The target is a Vibrio protein annotated as adenosine deaminase, and the sequence used here may be just one domain of it. The site of interest combines a short stretch of helix with neighbouring strands and loops, and mixes hydrophobic, polar and charged side chains.

Target sequence: MKKVISVLFGLALLAGCENNQEPITLSAEKGDVTYLLSVNATNASITIGKNTETLTVKAYDSNEILLEDKDGNALNFKQQPSLSNWLCDLCVNHGLPVTWK

The binder is a nanobody of 118 residues, which starts as: EVQLVESGGGLVQAGGSLRLSCAASGSISDLSVMRWYRQAPGKQRELVASITSEGYIYYVDSVKGRFTISRDNAENTLYLQMNSLKPEDTAVYYCWDGIFGVPDYDYWGQGTQVTVSS

A model of the two together, with the target as the first chain:
Amino acid sequence: MKKVISVLFGLALLAGCENNQEPITLSAEKGDVTYLLSVNATNASITIGKNTETLTVKAYDSNEILLEDKDGNALNFKQQPSLSNWLCDLCVNHGLPVTWK
Amino acid sequence: EVQLVESGGGLVQAGGSLRLSCAASGSISDLSVMRWYRQAPGKQRELVASITSEGYIYYVDSVKGRFTISRDNAENTLYLQMNSLKPEDTAVYYCWDGIFGVPDYDYWGQGTQVTVSS
């Protein structure tokens, strides 16, 4: 009984292996400029050279991320089926690339 | 160091057309987006249309099919052709030039009034 309970607590500790707070990193390029998105369920930012803009996370799951900029304008990232890349068609409103990897 | 000056606003009957111009002075960045915003009385400023230096275009749903954004890189001028105007298009229209994530690159014009009578 005592050792079985310890195994169950060990399984509960394996639930912590979900890499709490580790962000997804996506990148895109447009000309000579590299864009980096860092995002998890609570935090998001885009980095362009030495400049970083913080974004609000509105929705976050395994294949869809919805963000807002400081003015309330949306960015919609959707992961392509059977591919690792992501598409953000609203990114054109910000001068950002559509395809991210 | 970018100055934006709008013109072409005025009073027009519903169903009519207007063409707005935004003359830019200074160097427009290849990374920037140029936009038209509008602000109706008692409302927050809202996006109308965007165009990148590469020619990618976005419209909000309420103006799609009626408004056309364009830019003339040789004349450094942004345009908004507004057709089939409605009273709800009444607003001050602003030209904007900005770069995402670069807060020091954020330029606004003074605005031009568009009034659409019913």

Numbering runs sequentially along each chain and follows no antibody scheme. Every structure and outcome here is a computational prediction, and none comes from an experiment. Each round makes substitutions in the binding loops (CDRs) of the current lead, the best design so far. At first this is the starting design, which the model cannot place reliably on the target.

If Arg35→Ser were made in CDR1, predicted binding would probably be compromised. A long, positively charged side chain gives way to a small hydroxyl group. Neither version has a dependable pose, so no particular lost contact can be blamed.

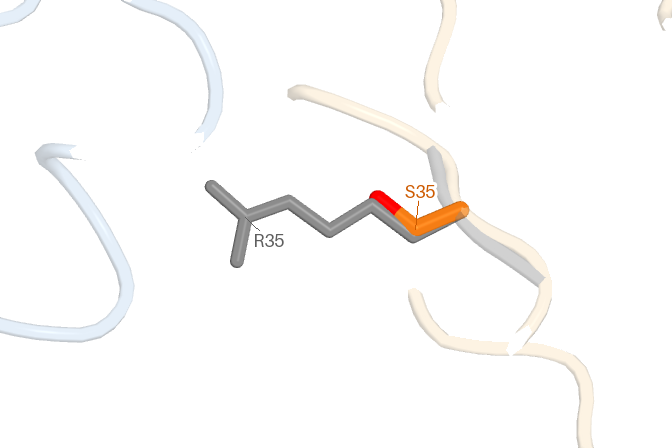
Arg35→Ser, with the old binder laid onto the new pose, shows the old side chain in gray and the new in orange; target residues, blue elsewhere, are too distant to draw. Each close-up shows one of several predicted models, with close polar atoms joined by dashes; some don't hold up in repeat predictions, and the text doesn't count them.

The Val33→Ile variant, also in CDR1, looks like a worse binder than the current lead in the prediction. Isoleucine keeps valine's branched, hydrophobic character and adds only a carbon. The placement stays uncertain, and valine is retained.

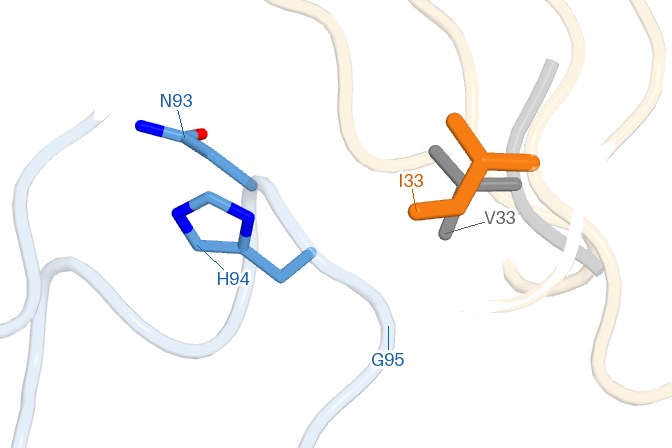
Val33→Ile is shown with target Asn93, His94 and Gly95.

Per the model, Thr52→His in CDR2 probably lowers affinity for the target. It puts a bulkier imidazole ring in place of a compact hydroxyl-bearing side chain, with no trustworthy contacts to explain the result.

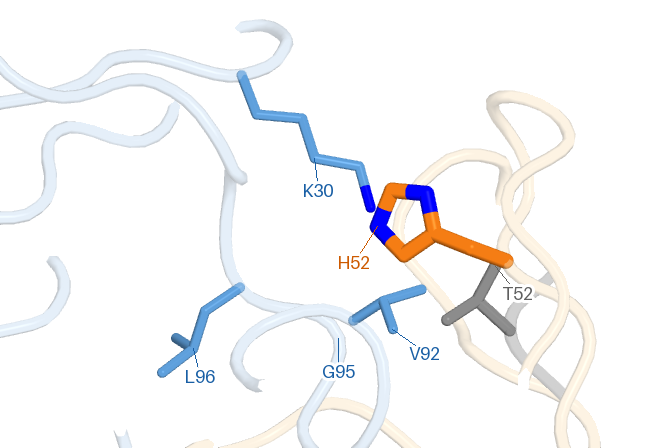
Thr52→His is shown with target Lys30, Val92, Gly95 and Leu96.

If Thr52→Ser were made instead, binding would also be expected to suffer. Serine keeps the hydroxyl and drops the methyl group. Since a larger and a smaller residue both lose, threonine's branched shape may suit this loop, though that is only an inference.

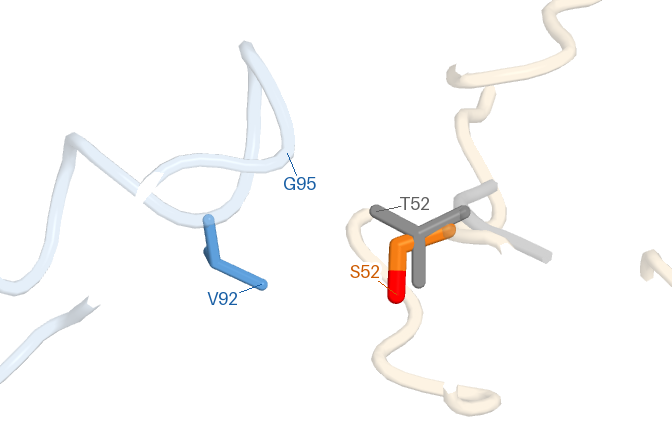
Thr52→Ser appears with target Val92 and Gly95.

The Arg35→Asn/Tyr58→Trp variant is modelled as a worse binder than the current lead. It removes a charge from CDR1 and enlarges an aromatic ring in CDR2. The binder still finds no settled position, and the two effects cannot be separated.

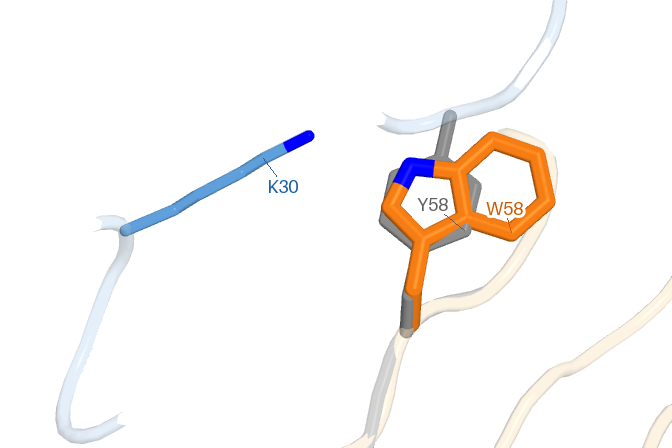
Tyr58→Trp appears with target Lys30, the old binder laid onto the new pose.

Per the model, Glu54→Arg/Tyr58→Asn probably lowers affinity. Both lie in CDR2, where one reverses a negative charge and the other trades a ring for a short amide. Either could be responsible.

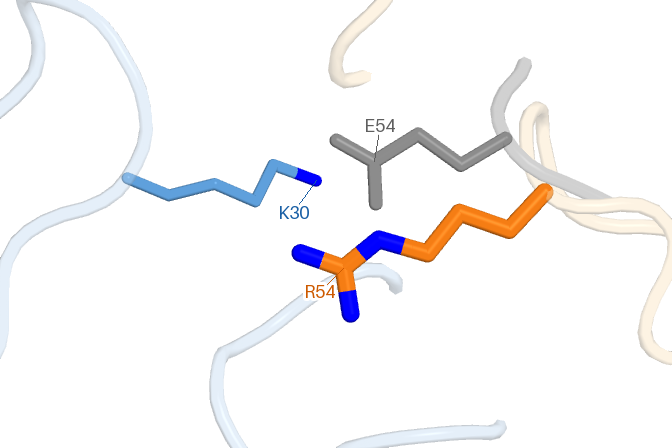
Glu54→Arg is drawn with target Lys30.

If Glu54→Gly/Phe100→Leu were made, computed binding would probably weaken. CDR2 loses an acidic side chain and gains backbone freedom, while position 100 in CDR3 stays hydrophobic but is no longer aromatic. No reliable interface emerges.

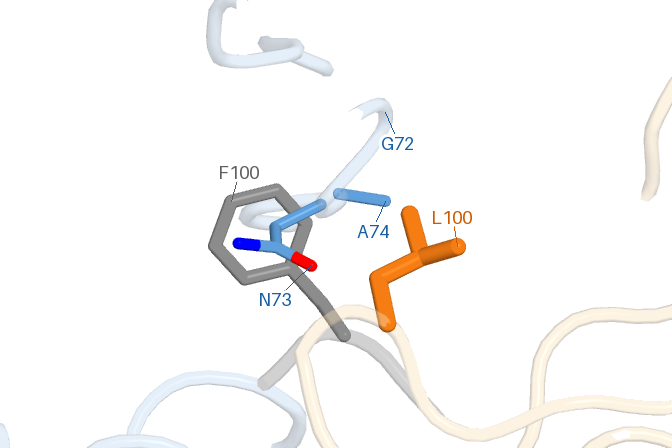
Phe100→Leu is drawn with target Gly72, Asn73 and Ala74, the old binder laid onto the new pose.

The Gly101→Asn variant looks, by prediction, like a poorer binder than the current lead. Asparagine adds a polar amide to CDR3 where there was no side chain, but the pose is too uncertain to show why this costs anything.

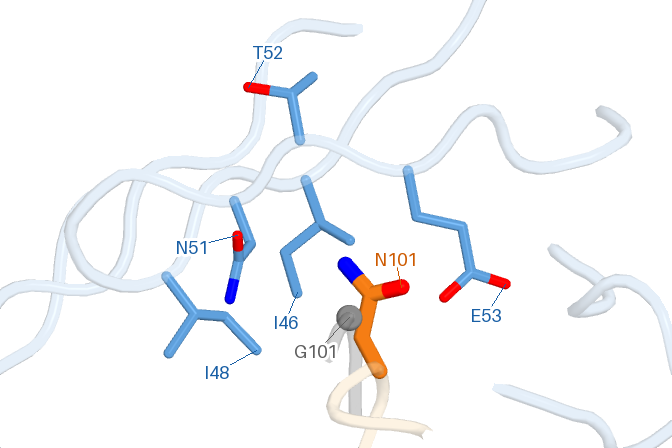
Gly101→Asn is shown with target Ile46, Ile48, Asn51, Thr52 and Glu53.

According to the model, Val33→Trp/Phe100→His probably reduces affinity. CDR1 receives a very large ring, and the ring in CDR3 becomes smaller and more polar. Crowding and lost hydrophobic surface are both possible causes, with no firm contacts to decide between them.

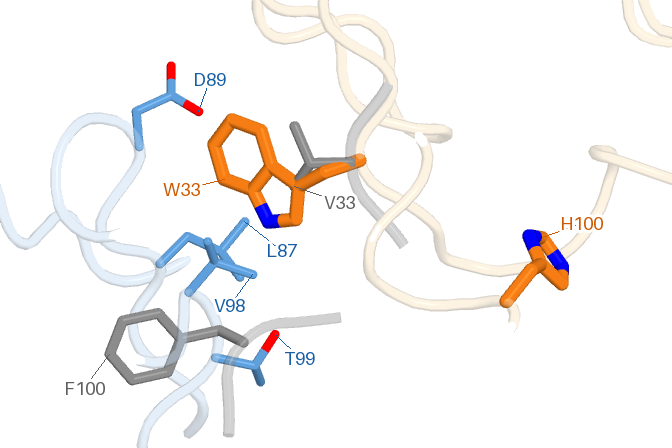
Val33→Trp/Phe100→His appears with target Leu87, Asp89, Val98 and Thr99, the old binder laid onto the new pose.

If Leu31→Ser/Phe100→Tyr were made, predicted binding would probably be compromised. The pair strips a hydrophobic side chain from CDR1 and adds a hydroxyl to the CDR3 ring. A loss for a pair does not show that each member is harmful.

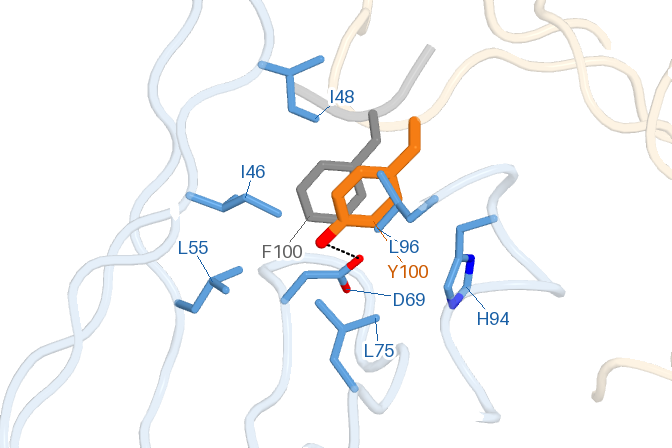
Phe100→Tyr is shown with target Ile46, Ile48, Leu55, Asp69, Leu75, His94 and Leu96.

The Glu54→Asp/Val102→Ser variant looks like a worse binder than the current lead in the computation. It shortens the CDR2 acid while keeping its charge, and makes a CDR3 position polar. The placement remains unresolved, and the starting design is still the lead.

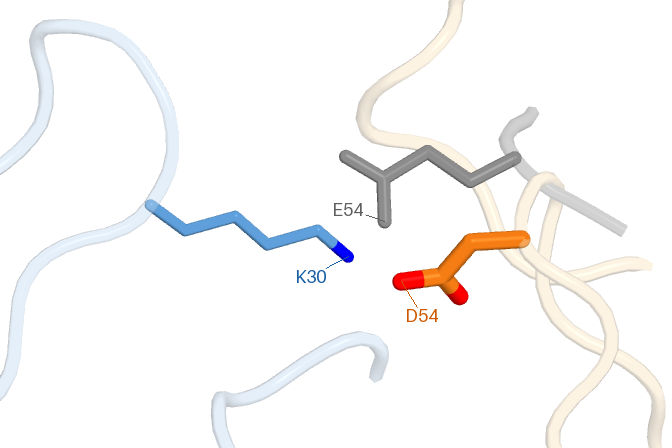
Glu54→Asp is drawn with target Lys30.

Per the model, Ser50→Leu probably lowers affinity. A small polar residue in CDR2 becomes larger and hydrophobic, which may be hard to accommodate, although there is no dependable interface to confirm this.

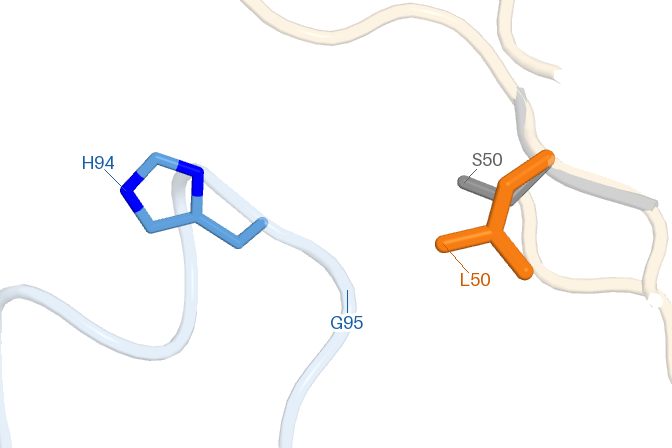
Ser50→Leu appears with target His94 and Gly95, the old binder laid onto the new pose.

If Tyr58→Gln were made in CDR2, predicted binding would probably be improved. The binder now takes a credible pose, with Gln58 resting against Asn93 in the target's helix. A flexible amide may suit this polar neighbour better than a broad ring does. Tryptophan and asparagine were tried here only alongside other substitutions, so they neither establish nor refute that idea. The variant becomes the current lead.

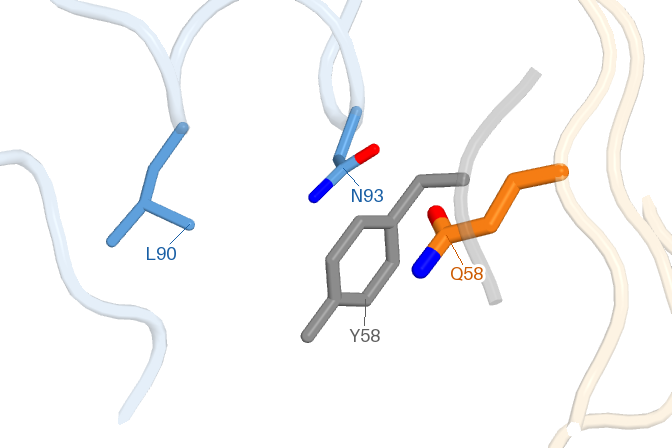
Tyr58→Gln is shown with target Leu90 and Asn93.

The Tyr56→His variant, again in CDR2, is predicted to be a better binder than the current lead. Tyr56 lies against target Val92; histidine preserves that contact and adds a hydrogen bond to target Asn93. The likely advantage is that imidazole offers both a flat face for packing and ring nitrogens for a nearby amide. His56 is carried forward with Gln58.

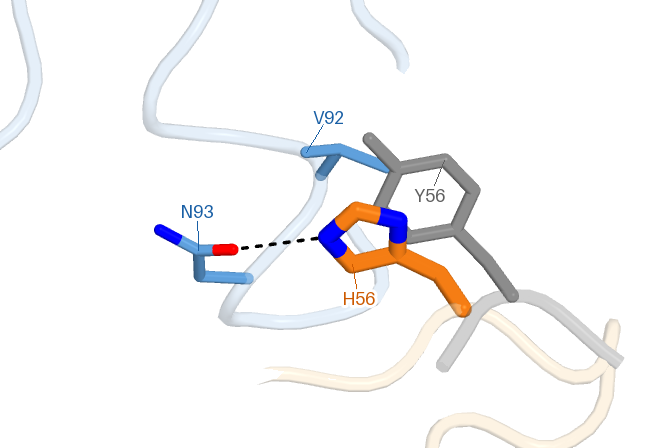
Tyr56→His is shown with target Val92 and Asn93.

Per the model, Leu31→Ile/Phe100→Tyr probably boosts affinity. In CDR1, Leu31 touches target Val33, and isoleucine keeps this contact while also reaching target Lys30. In CDR3, Phe100 sits in a largely hydrophobic patch formed by target Ile46, Leu55, Asp69, Leu75, His94 and Leu96. Tyrosine loses touch with Leu55, keeps the rest and forms a hydrogen bond to Asp69. Nearby, the backbone of binder Gly101 gives up its hydrogen bond to target Glu53.

Tyrosine plausibly fits because its ring covers the hydrophobic surface while its hydroxyl can serve the acid. Yet the same substitution lost when paired with Leu31→Ser in the starting design, so its partner or the remodelled CDR2 may matter, and neither substitution earns the credit alone. Both join the current lead.

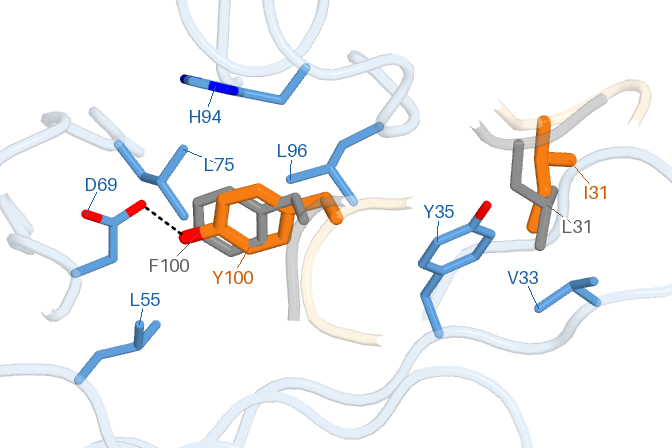
Leu31→Ile/Phe100→Tyr is drawn with target Val33, Tyr35, Leu55, Asp69, Leu75, His94 and Leu96.

If Arg35→Asn were now made alone in CDR1, predicted binding would probably be severely compromised. In the current lead, Arg35 forms a hydrogen bond to target His94; with asparagine, the model can no longer place the binder with confidence. Asparagine can also donate hydrogen bonds, but it is much shorter and uncharged. Together with the earlier loss for serine, this suggests that the position needs arginine's reach or charge. Arg35 stays.

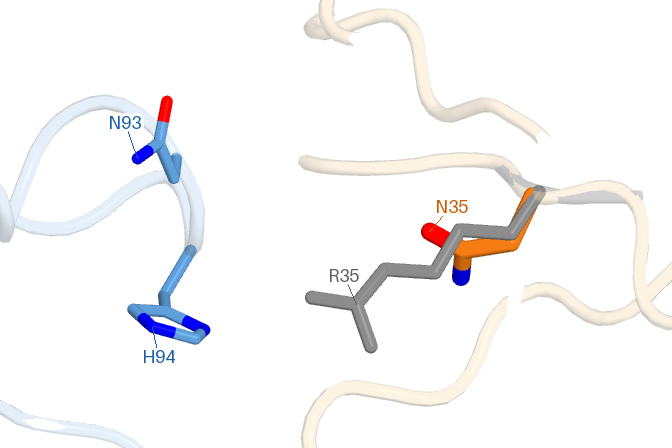
Arg35→Asn appears with target Asn93 and His94, the variant laid onto the earlier design's pose.

The Gly101→Leu/Val102→Ser variant in CDR3 looks like a better binder than the current lead, as modelled. Gly101 only grazes target Ile48, Asn51 and Glu53, whereas Leu101 lies against target Glu53, Asp69 and Lys70 and makes a backbone hydrogen bond to Asn51. Val102 contacts target Ile48 and Asn51, and serine exchanges that packing for a hydrogen bond to Asn51. Binder Tyr100, meanwhile, picks up contact with Ile48.

Leucine among charged residues may seem odd, but their side chains have hydrocarbon stems that can offer it a surface. This might explain why asparagine did not help at 101, although that was in a different background. Ser102 earlier lost in company with Glu54→Asp, so the gain can be assigned only to the present pair. Both substitutions are kept.

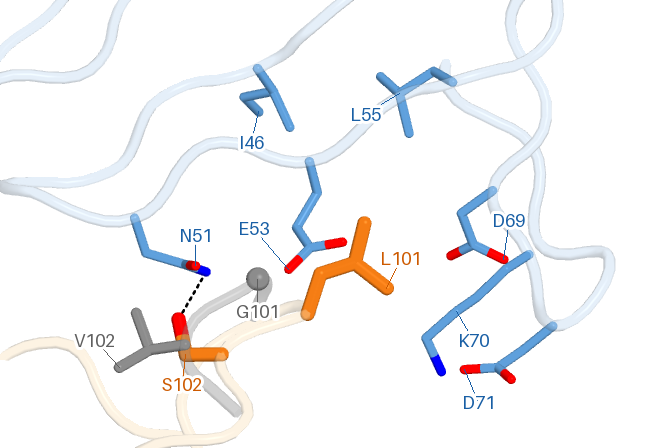
Gly101→Leu/Val102→Ser is shown with target Ile46, Asn51, Glu53, Leu55, Asp69, Lys70 and Asp71.

The best design overall carries Leu31→Ile/Tyr56→His/Tyr58→Gln/Phe100→Tyr/Gly101→Leu/Val102→Ser. Its predicted binding is far better than that of the starting design, and its interface is modelled with confidence.

Final sequence: EVQLVESGGGLVQAGGSLRLSCAASGSISDISVMRWYRQAPGKQRELVASITSEGHIQYVDSVKGRFTISRDNAENTLYLQMNSLKPEDTAVYYCWDGIYLSPDYDYWGQGTQVTVSS

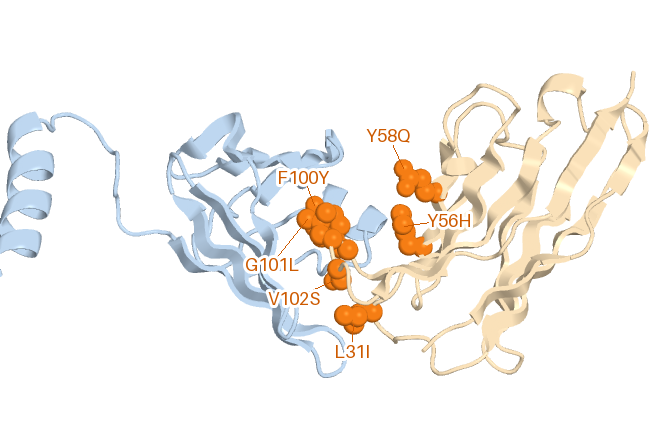
The whole final complex shows the target in pale blue and the binder in pale orange, with side chains that differ from the start as orange spheres.

Against this target, the predictions favor a binder that engages all three loops. In CDR3, they favor a hydroxyl-bearing aromatic ring at 100, which lies against target Ile46, Ile48, Leu75, His94 and Leu96 and hydrogen bonds to Asp69. Beside it, they favor leucine at 101 paired with a small polar residue at 102, so that both backbone and side chain can address target Asn51.

Facing the target's helix, the preference is for polar side chains: His56 at Val92 and Asn93, Gln58 at Asn93, and the long Arg35, whose hydrogen bond goes to the backbone of Asn93 in the final model. Branched hydrophobic residues complete CDR1, with binder Val33 against target His94 and binder Ile31 against target Lys30, Val33 and Tyr35. Binder Glu54 forms a salt bridge with target Lys30, and every variant replacing it loses, though always with a second substitution present.

Above all, the predictions argue against replacing Arg35 with a short, neutral residue. More tentatively, since the evidence comes from designs without a reliable pose, they disfavor enlarging binder Val33 or Ser50, replacing Thr52, and putting asparagine at 101.